# Mutating a minibinder against a MarR-type domain protein

The target is an HTH marR-type domain-containing protein from Thermoactinomycetaceae.

Target sequence: MNGRNFKGKVRYLSNRNKLTHELELAFRQTFRRMKKELNAVLGETTNRSEFIFLQQLYTRGPLKVSALSAEFEVSASHITHVTDRLVQKNWVRRQRSQKDKRVVELQITEEGNQAFLQMEEKQNEYFRRKFDPLSDQEIKILLNLIQKLNA

Starting binder sequence: MSRDDREYERRMRRFLRALEEFLEFMGEGRDVLSQLIRKVAERGGPEALTPEERRLLRKWQRADWRIWNGAFDVFDEADELERELRRRRRRR

Computed backbone of the complex, before any changes:
């Protein structure tokens, strides 16, 4: 038996390294589960990008494609793709700016307002249920521990 | 330190930073967003927000975006690597 093998089996891990791997795995599994659950809350016809763009328009009023592109650091092509789906749902409309009629702005419609608020409430309910088992103190402890690891 | 150790440490640091941002969002950011969205709804639109409130709203909207469109990609990669490492370790 080879006591040390540079190219052999998996590198030997200490007890502490095994515990940190287990912690990482638990967090990753929790995030993956939450990602699936949040997507399910929005239903099959809406995704997170559409929801967040609606939120932007709801909370800031009419916006240009370039404003969304800059805010989230994504291409104008990606913004246009997402907003085309929102226009087809009649949740967003394109209109000319009153300041400059060559400029097209995106505006949330009344149907979009109602859809957004329903999705916002469904998400708020999901997060309340997800974290109900933890007290505020437990959440603070968990955050403090992660911040300590990141110092 | 070996190349594998450096890669693991970089991956773990990225993961822990994403987790911290996620927990800050869940513990504070969600409540702030919800309160400001409610204020917009109750007070007749975005003009109800002060400049500081608009700054906080955008701060947490960007965090929301990074978490659900960026940070989970990191978690997906890390999870795939961890499954591969678990398969290699084998039970004795």
């Amino acid at each position: 038996m080879n006591g040390r093998n540079f190219k052999g089996k998996v590198r030997y891990l200490s007890n502490r390294n095994k515990l940190t791997h287990e912690l990482e795995l638990a967090f990753r599994q929790t995030f993956r589960r939450m990602k699936k659950e949040l997507n399910a809350v929005l239903g099959e016809t809406t995704n997170r990008s559409e929801f967040i763009f609606l939120q932007q328009l709801y909370t800031r009023g009419p916006l240009k494609v370039s404003a969304l592109s800059a805010e989230f650091e994504v291409s104008a092509s990606h913004i246009t793709h997402v907003t085309d789906r929102l226009v087809q749902k009649n949740w967003v409309r394109r209109q000319r700016s009153q300041k400059d009629k060559r400029v097209v702005e995106l505006q949330i419609t009344e149907e979009g307002n109602q859809a957004f608020l329903q999705m916002e409430e469904k998400q708020n309910e999901y997060f309340r249920r997800k974290f109900d088992p933890l007290s505020d103190q437990e959440i603070k402890i968990l955050l403090n521990l992660i911040q300590k690891l990141n110092a | 330190m070996s190349r594998d150790d450096r890669e693991y440490e970089r991956r773990m640091r990225r993961f822990l930073r994403a987790l911290e941002e996620f927990l800050e969002f869940m513990g504070e950011g969600r409540d702030v967003l919800s309160q400001l969205i409610r204020k917009v709804a109750e007070r007749g639109g975005p003009e109800a927000l002060t400049p500081e409130e608009r700054r906080l709203l955008r701060k947490w909207q960007r965090a929301d975006w990074r978490i659900w469109n960026g940070a989970f990609d990191v978690f997906d990669e890390a999870d795939e690597l961890e499954r591969e490492l678990r398969r290699r370790r084998r039970r004795r």

All structures and outcomes here are computed predictions, not laboratory measurements.

## Trial 1: D64→E

In terms of predicted binding, D64→E improves on the starting design. In the binder's second helix, D64 forms a salt bridge with target R48. The glutamate instead lies against target I52 and hydrogen bonds to target Q55, while binder W68 gains contact with target N39. The extra methylene probably supplies useful reach and nonpolar surface. This variant becomes the incumbent, the design to beat.

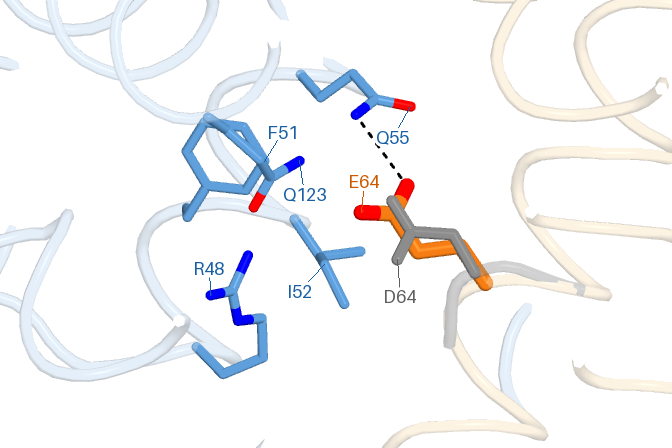
D64→E near target R48, I52 and Q55, with the old side chain gray, the new one orange and target residues blue. Only one of the repeated predictions is pictured each time, with dashes for its possible hydrogen bonds; the text goes by what most predictions agree on, which may be fewer bonds.

## Trial 2: R17→K

The R17→K variant should bind about as well as the incumbent. Both side chains, in the first helix, only graze target N150, so this charge-preserving swap has little to disturb. R17 stays.

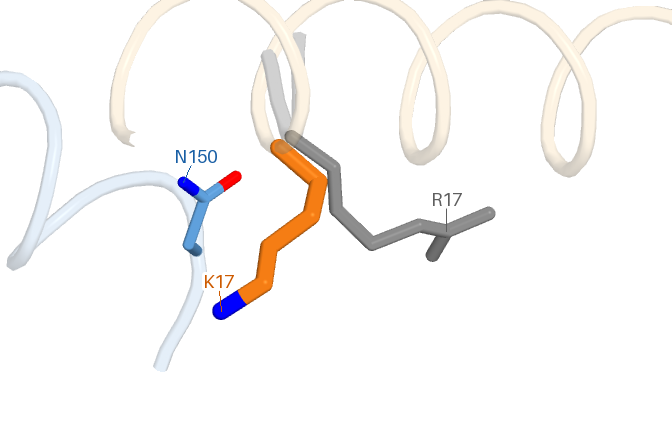
R17→K beside target N150.

## Trial 3: D5→E, L19→M and W65→M

Per the model, D5→E, L19→M and W65→M together probably lower affinity. Position 5 makes no lasting target contact either way. In the first helix, M19 keeps the leucine's contacts with target F27 and F31 but loses I146. In the second, M65 retains target I52 and F72 and adds E71, but gives up S49 and F53. Binder R11 also loses its salt bridge to target E24. Poorer hydrophobic packing is a plausible cause, though no single mutation can be blamed here. None is kept.

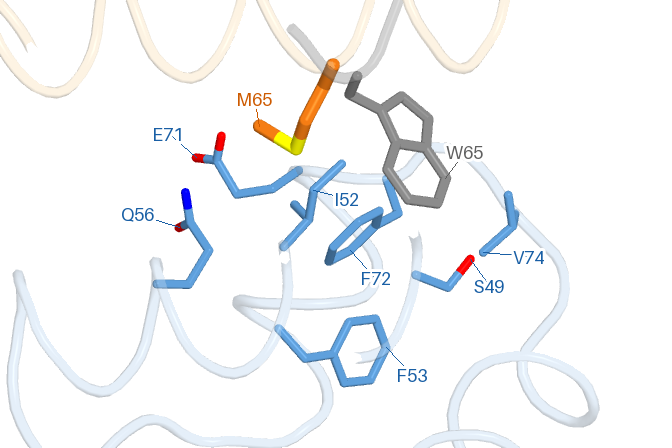
W65→M among target S49, I52, F53, E71 and F72.

## Trial 4: R30→A, R58→K and R62→S

Swap in R30→A, R58→K and R62→S, and predicted binding ends up far weaker. In the first helix, A30 still meets target F127 but lacks the arginine's hydrogen bond to target N124. In the second, R58 and R62 both form salt bridges with target E71, whereas K58 loses steady contact and S62 only brushes it. Stripping that acid of its partners may explain much of the drop, although the effects are not separated. All three arginines stay.

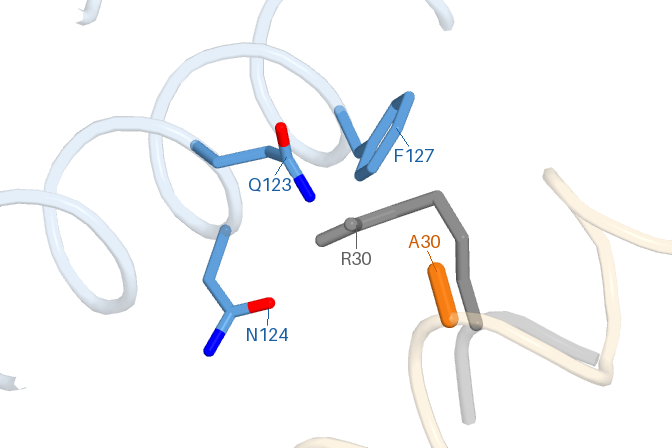
R30→A near target Q123, N124 and F127.

## Trial 5: D79→G

The binder with D79→G is predicted to be comparable to the incumbent. In the incumbent, this second-helix aspartate only skims target L25, and the glycine is similarly marginal beside target R32. The side chain appears dispensable in this setting, but removing it brings no gain, so D79 stays.

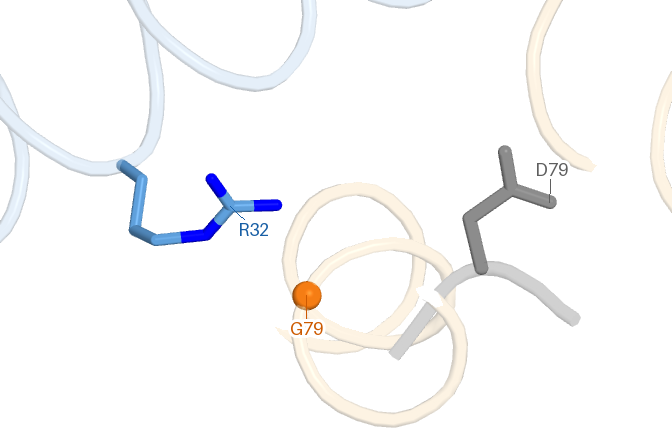
D79→G near target R32, with the old binder superimposed on the new pose.

## Trial 6: F75→Y, L81→T and E82→Y

With F75→Y, L81→T and E82→Y, all in the second helix, the modelled complex weakens. F75 rests against target F31 and makes a backbone hydrogen bond to target R28; Y75 loses both and leans on R28 instead. Position 81 stays off the interface, and Y82 finds a new contact with target H21. Target F31 also loses binder L19, though it gains binder W68. Disturbed packing around that aromatic ring may contribute to the decline. The set is discarded.

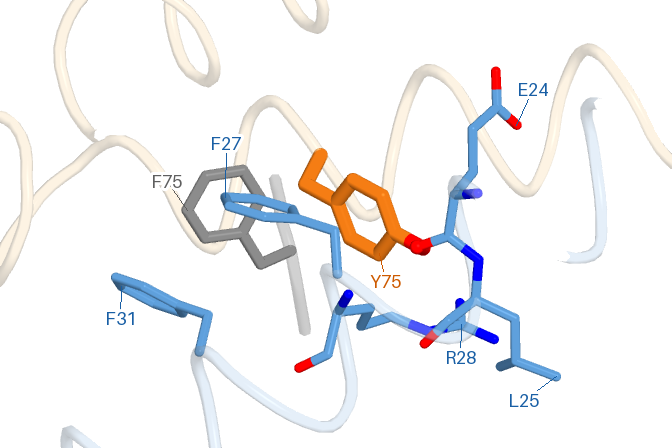
F75→Y near target F27, R28 and F31.

## Trial 7: F22→L, S34→A and V40→L

For predicted binding, F22→L, S34→A and V40→L are a step backward. All lie in the first helix. F22 spans target F31 and M34, while the smaller leucine reaches only F31, although binder M26 picks up M34. A34 lacks the hydroxyl that hydrogen bonds to target N124, and L40 contacts target T59 where valine meets Y58. Any of these changes could matter, and the incumbent stands.

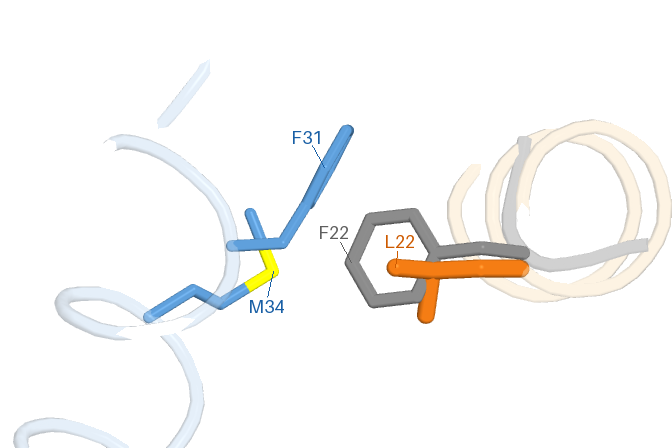
F22→L beside target F31 and M34.

## Trial 8: E24→N

The E24→N variant is expected to bind as well as the incumbent. Binder E24, in the first helix, hydrogen bonds to target Q147, while the shorter asparagine makes no persistent contact. That bond evidently adds little, as is common for polar contacts that compete with water. The glutamate stays.

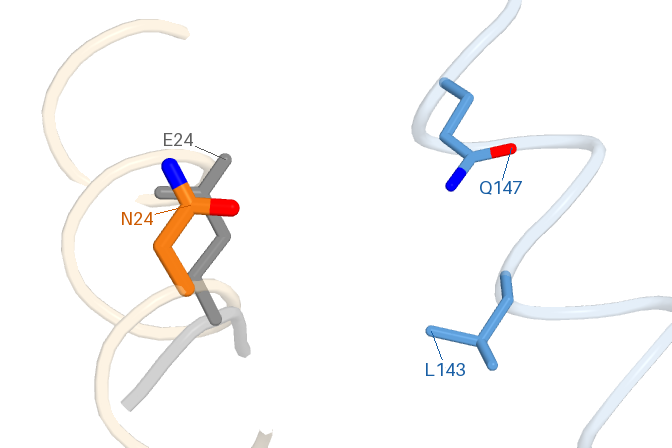
Binder E24→N near target L143 and Q147.

## Trial 9: G27→V, L57→A and G70→D

According to the model, G27→V, L57→A and G70→D probably boost affinity. In the first helix, V27 reaches target L143, which glycine does not. In the second, A57 gives up the leucine's contact with target T59, and position 70 remains away from the target. Binder A41 gains a backbone hydrogen bond to target Y58, while binder Q61 loses its hydrogen bond to target Q55 but fits against Q56.

The added hydrophobic contact may help, and replacing flexible glycines may steady the helices, but no mutation is tested alone. All three join E64 in the new incumbent.

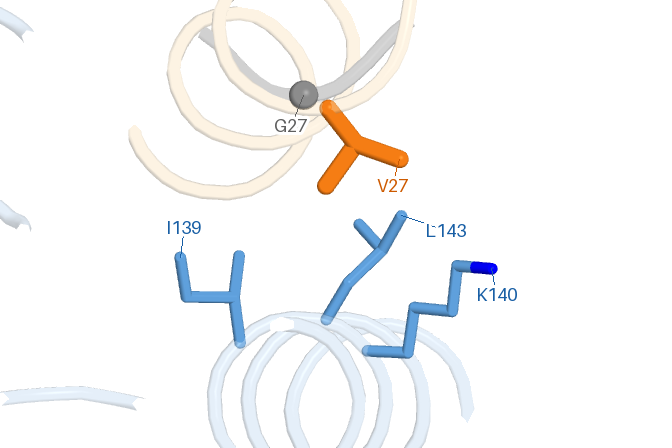
G27→V near target I139, K140 and L143.

## Trial 10: W65→M

Swap in W65→M alone and the result is a weaker predicted binder. The tryptophan sits among target S49, I52, F53, F72 and V74; methionine loses V74 and keeps the rest. A slim, flexible side chain probably fills this largely hydrophobic site less completely than the broad indole ring. This result also makes W65→M a likely contributor to the decline in trial 3. W65 stays.

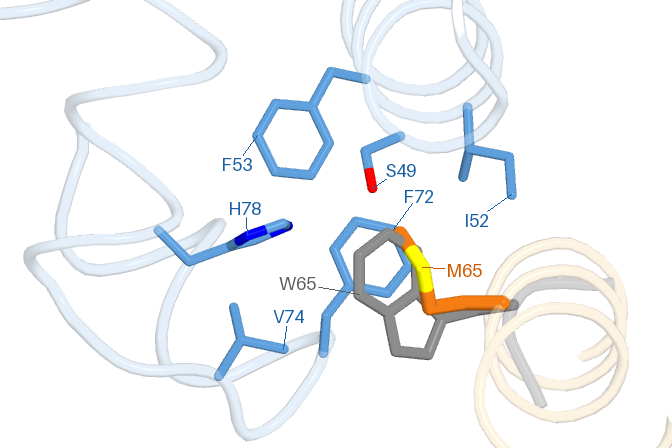
W65→M among target S49, I52, F53, F72 and V74.

## Trial 11: L33→F

The binder with L33→F is predicted to be weaker than the incumbent. In the first helix, L33 makes only glancing contact with target Q55, whereas phenylalanine presses against it. Binder I37 loses its own contact with Q55, and binder R58 no longer lies closely along target E71. Despite new hydrogen bonds from binder I37 and Q61, the ring may crowd a polar spot and displace better packing. L33 stays.

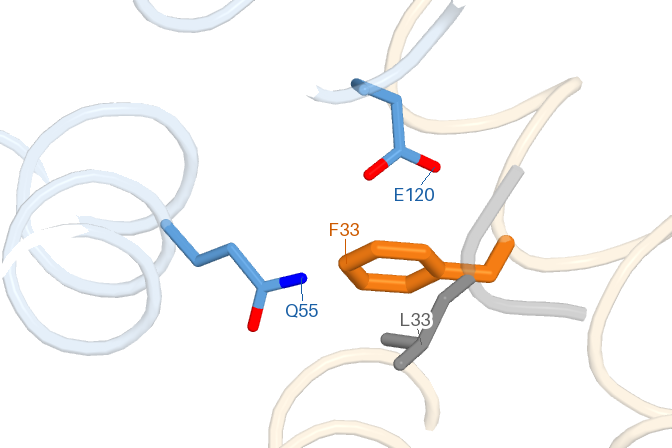
L33→F near target Q55 and E120.

## Trial 12: A71→E

With A71→E, the complex is predicted to hold much as before. Binder A71, in the second helix, has no stable target contact, while the glutamate reaches target H78. Other contacts shuffle: binder V27 moves from target L143 to I139, and binder I67 replaces L19 against target F31. These exchanges bring no evident net benefit, and the alanine stays.

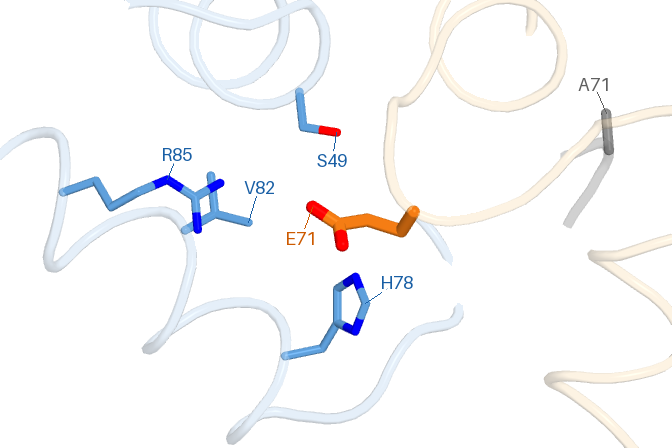
Binder A71→E near target S49 and H78, with the old binder superimposed on the new pose.

## Trial 13: L19→M, Q61→N and D79→E

In predicted binding, L19→M, Q61→N and D79→E are neither a gain nor a loss. This time M19 preserves the contacts with target F27, F31 and I146. In the second helix, N61 hydrogen bonds to target Q55 and Q56, where glutamine bonds to Q56 and T59. E79 keeps the salt bridge that D79 forms with target R32 in this incumbent, and also contacts R28. Each mutation conserves the local chemistry, which may explain the tolerance. None is carried forward.

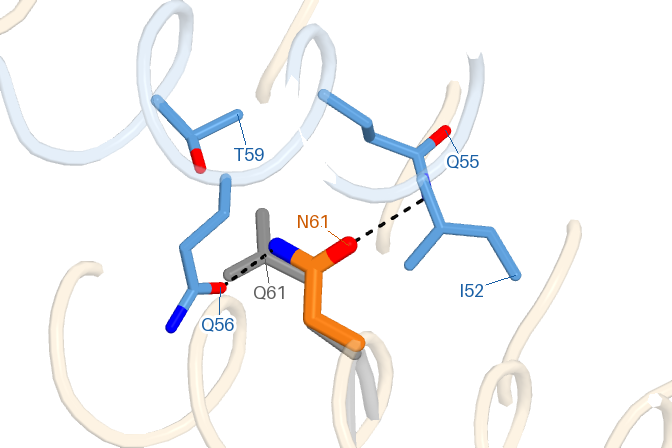
Q61→N near target Q55, Q56 and T59.

## Trial 14: E20→P, R58→G and W68→F

The variant with E20→P, R58→G and W68→F should bind less tightly than the incumbent. P20 still touches target N150 but loses the glutamate's hydrogen bond to it and the contact with Q147. Proline may also distort the first helix, since binder L16 loses target L149 and N150, and binder L19 loses I146. G58 cannot form a salt bridge with target E71. In the second helix, F68 keeps target L38 and R48 but, unlike tryptophan, misses K35 and N39. Each mutation is a plausible liability, and all are dropped.

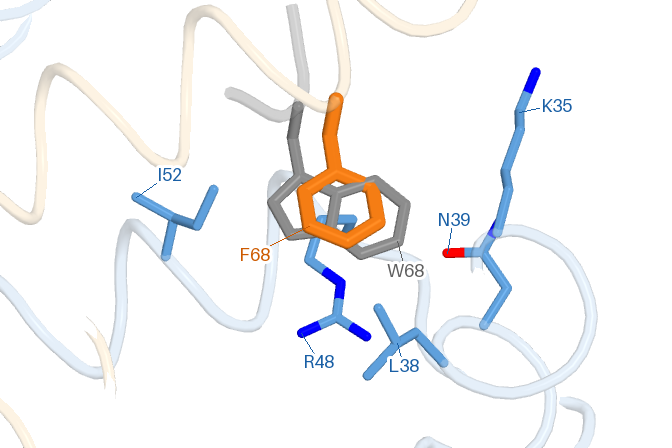
W68→F among target K35, L38, N39 and R48.

## Trial 15: Y8→W, R58→D and F75→L

Per the model, Y8→W, R58→D and F75→L probably reduce affinity. Early in the first helix, W8 trades the tyrosine's hydrogen bond to target E24 for contact with H21. L75 keeps target F31 but loses the backbone hydrogen bond to R28.

Binder R58 pairs with target E71 while lying near the like-charged target R60. Aspartate reverses this arrangement, forming a salt bridge with R60 and a hydrogen bond with Q56 but facing repulsion from E71. Those new bonds do not rescue the combination, and the incumbent stands.

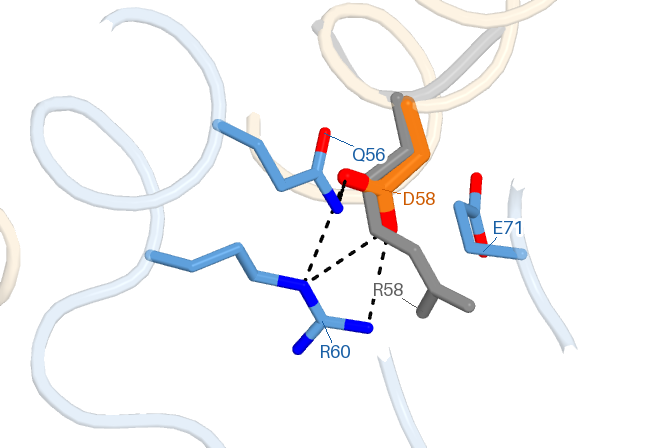
R58→D near target Q56, R60 and E71.

## Trial 16: M26→L

Swap in M26→L and the binder is expected to perform like the incumbent. Both side chains extend from the first helix to target F127 and F131, suggesting that either medium-sized hydrophobe suits this aromatic patch. Binder S34 loses its hydrogen bond to target N124 without an evident penalty. M26 stays.

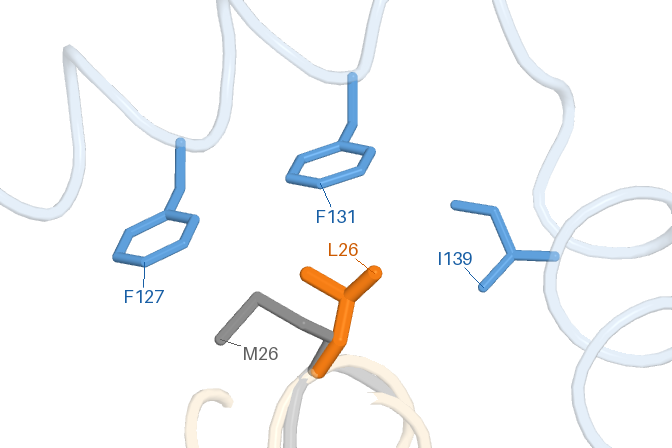
M26→L near target F127, F131 and I139.

## Trial 17: V40→L, R58→K and D79→Y

The binder with V40→L, R58→K and D79→Y is predicted to be weaker than the incumbent. L40 keeps target Y58 and adds T59, but binder I37 loses target Q55 and Y58, and binder E64 loses target I52. K58 remains near the positive target R60 without the arginine's salt bridge to E71. Y79 lies against target R28 and R32 but cannot form a salt bridge.

Because position 79 tolerates glycine in trial 5, the other mutations are likelier suspects, although the bulk of tyrosine could matter too. The set is not kept.

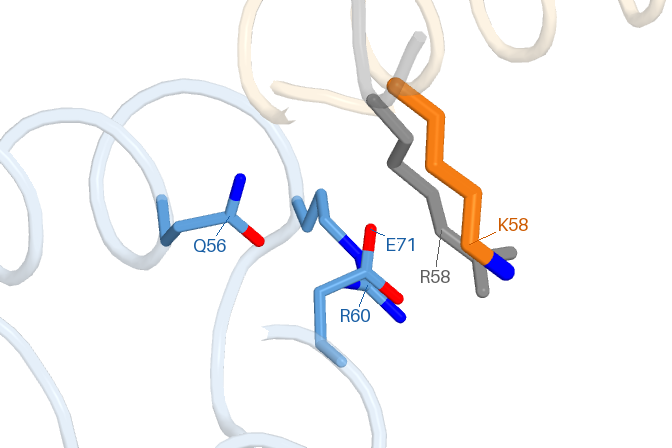
R58→K near target Q56, R60 and E71.

## The resulting design

The best design overall comes from trial 9. It carries G27→V, L57→A, D64→E and G70→D, has a confidently modelled interface, and is predicted to bind better than the starting design.

Final binder sequence: MSRDDREYERRMRRFLRALEEFLEFMVEGRDVLSQLIRKVAERGGPEALTPEERRLARKWQRAEWRIWNDAFDVFDEADELERELRRRRRRR

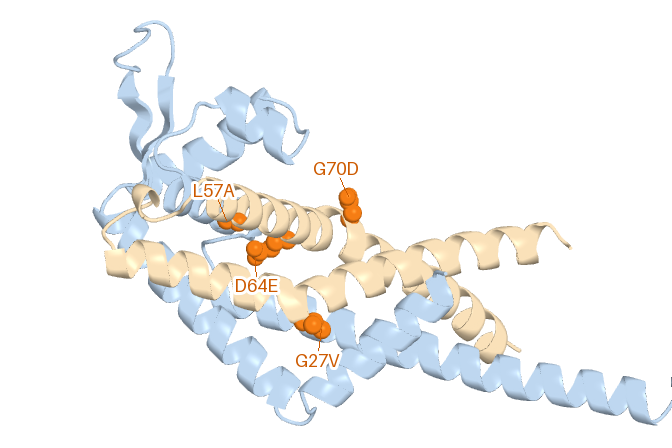
The final complex, with the target pale blue, the binder pale orange and side chains that differ from the start as orange spheres.

## What the target wants from a binder

The predictions favor broad hydrophobic coverage by both helices. In the first, binder F15, L19, F22, L23, M26 and V27 cover target F27, F31, M34, F127, F131, L142, L143 and I146, while I37 and V40 meet target Y58. Leucine serves as well as methionine at position 26. In the second helix, the clearest preference is for tryptophan over methionine at 65, against target I52, F53, F72 and V74. Keeping the aromatics at binder positions 22, 68 and 75 is also favored, though that evidence comes only from combined mutations.

Among polar residues, the predictions favor glutamate over aspartate at 64, reaching target I52 and Q55, and an amide at 61 beside target Q55 and Q56. They also support binder R58 and R62 as partners for target E71, and R30 near target F127. Every variant replacing R58 fares worse, even with lysine, although each carries other mutations. Binder positions 17, 24, 71 and 79 each tolerate a single mutation without gaining from it.

The predictions argue against phenylalanine at 33 and, less directly, against leucine at 40, proline at 20 and removing the three interface arginines at 30, 58 and 62 together. An added contact appears to help only when the surrounding interface can accommodate it.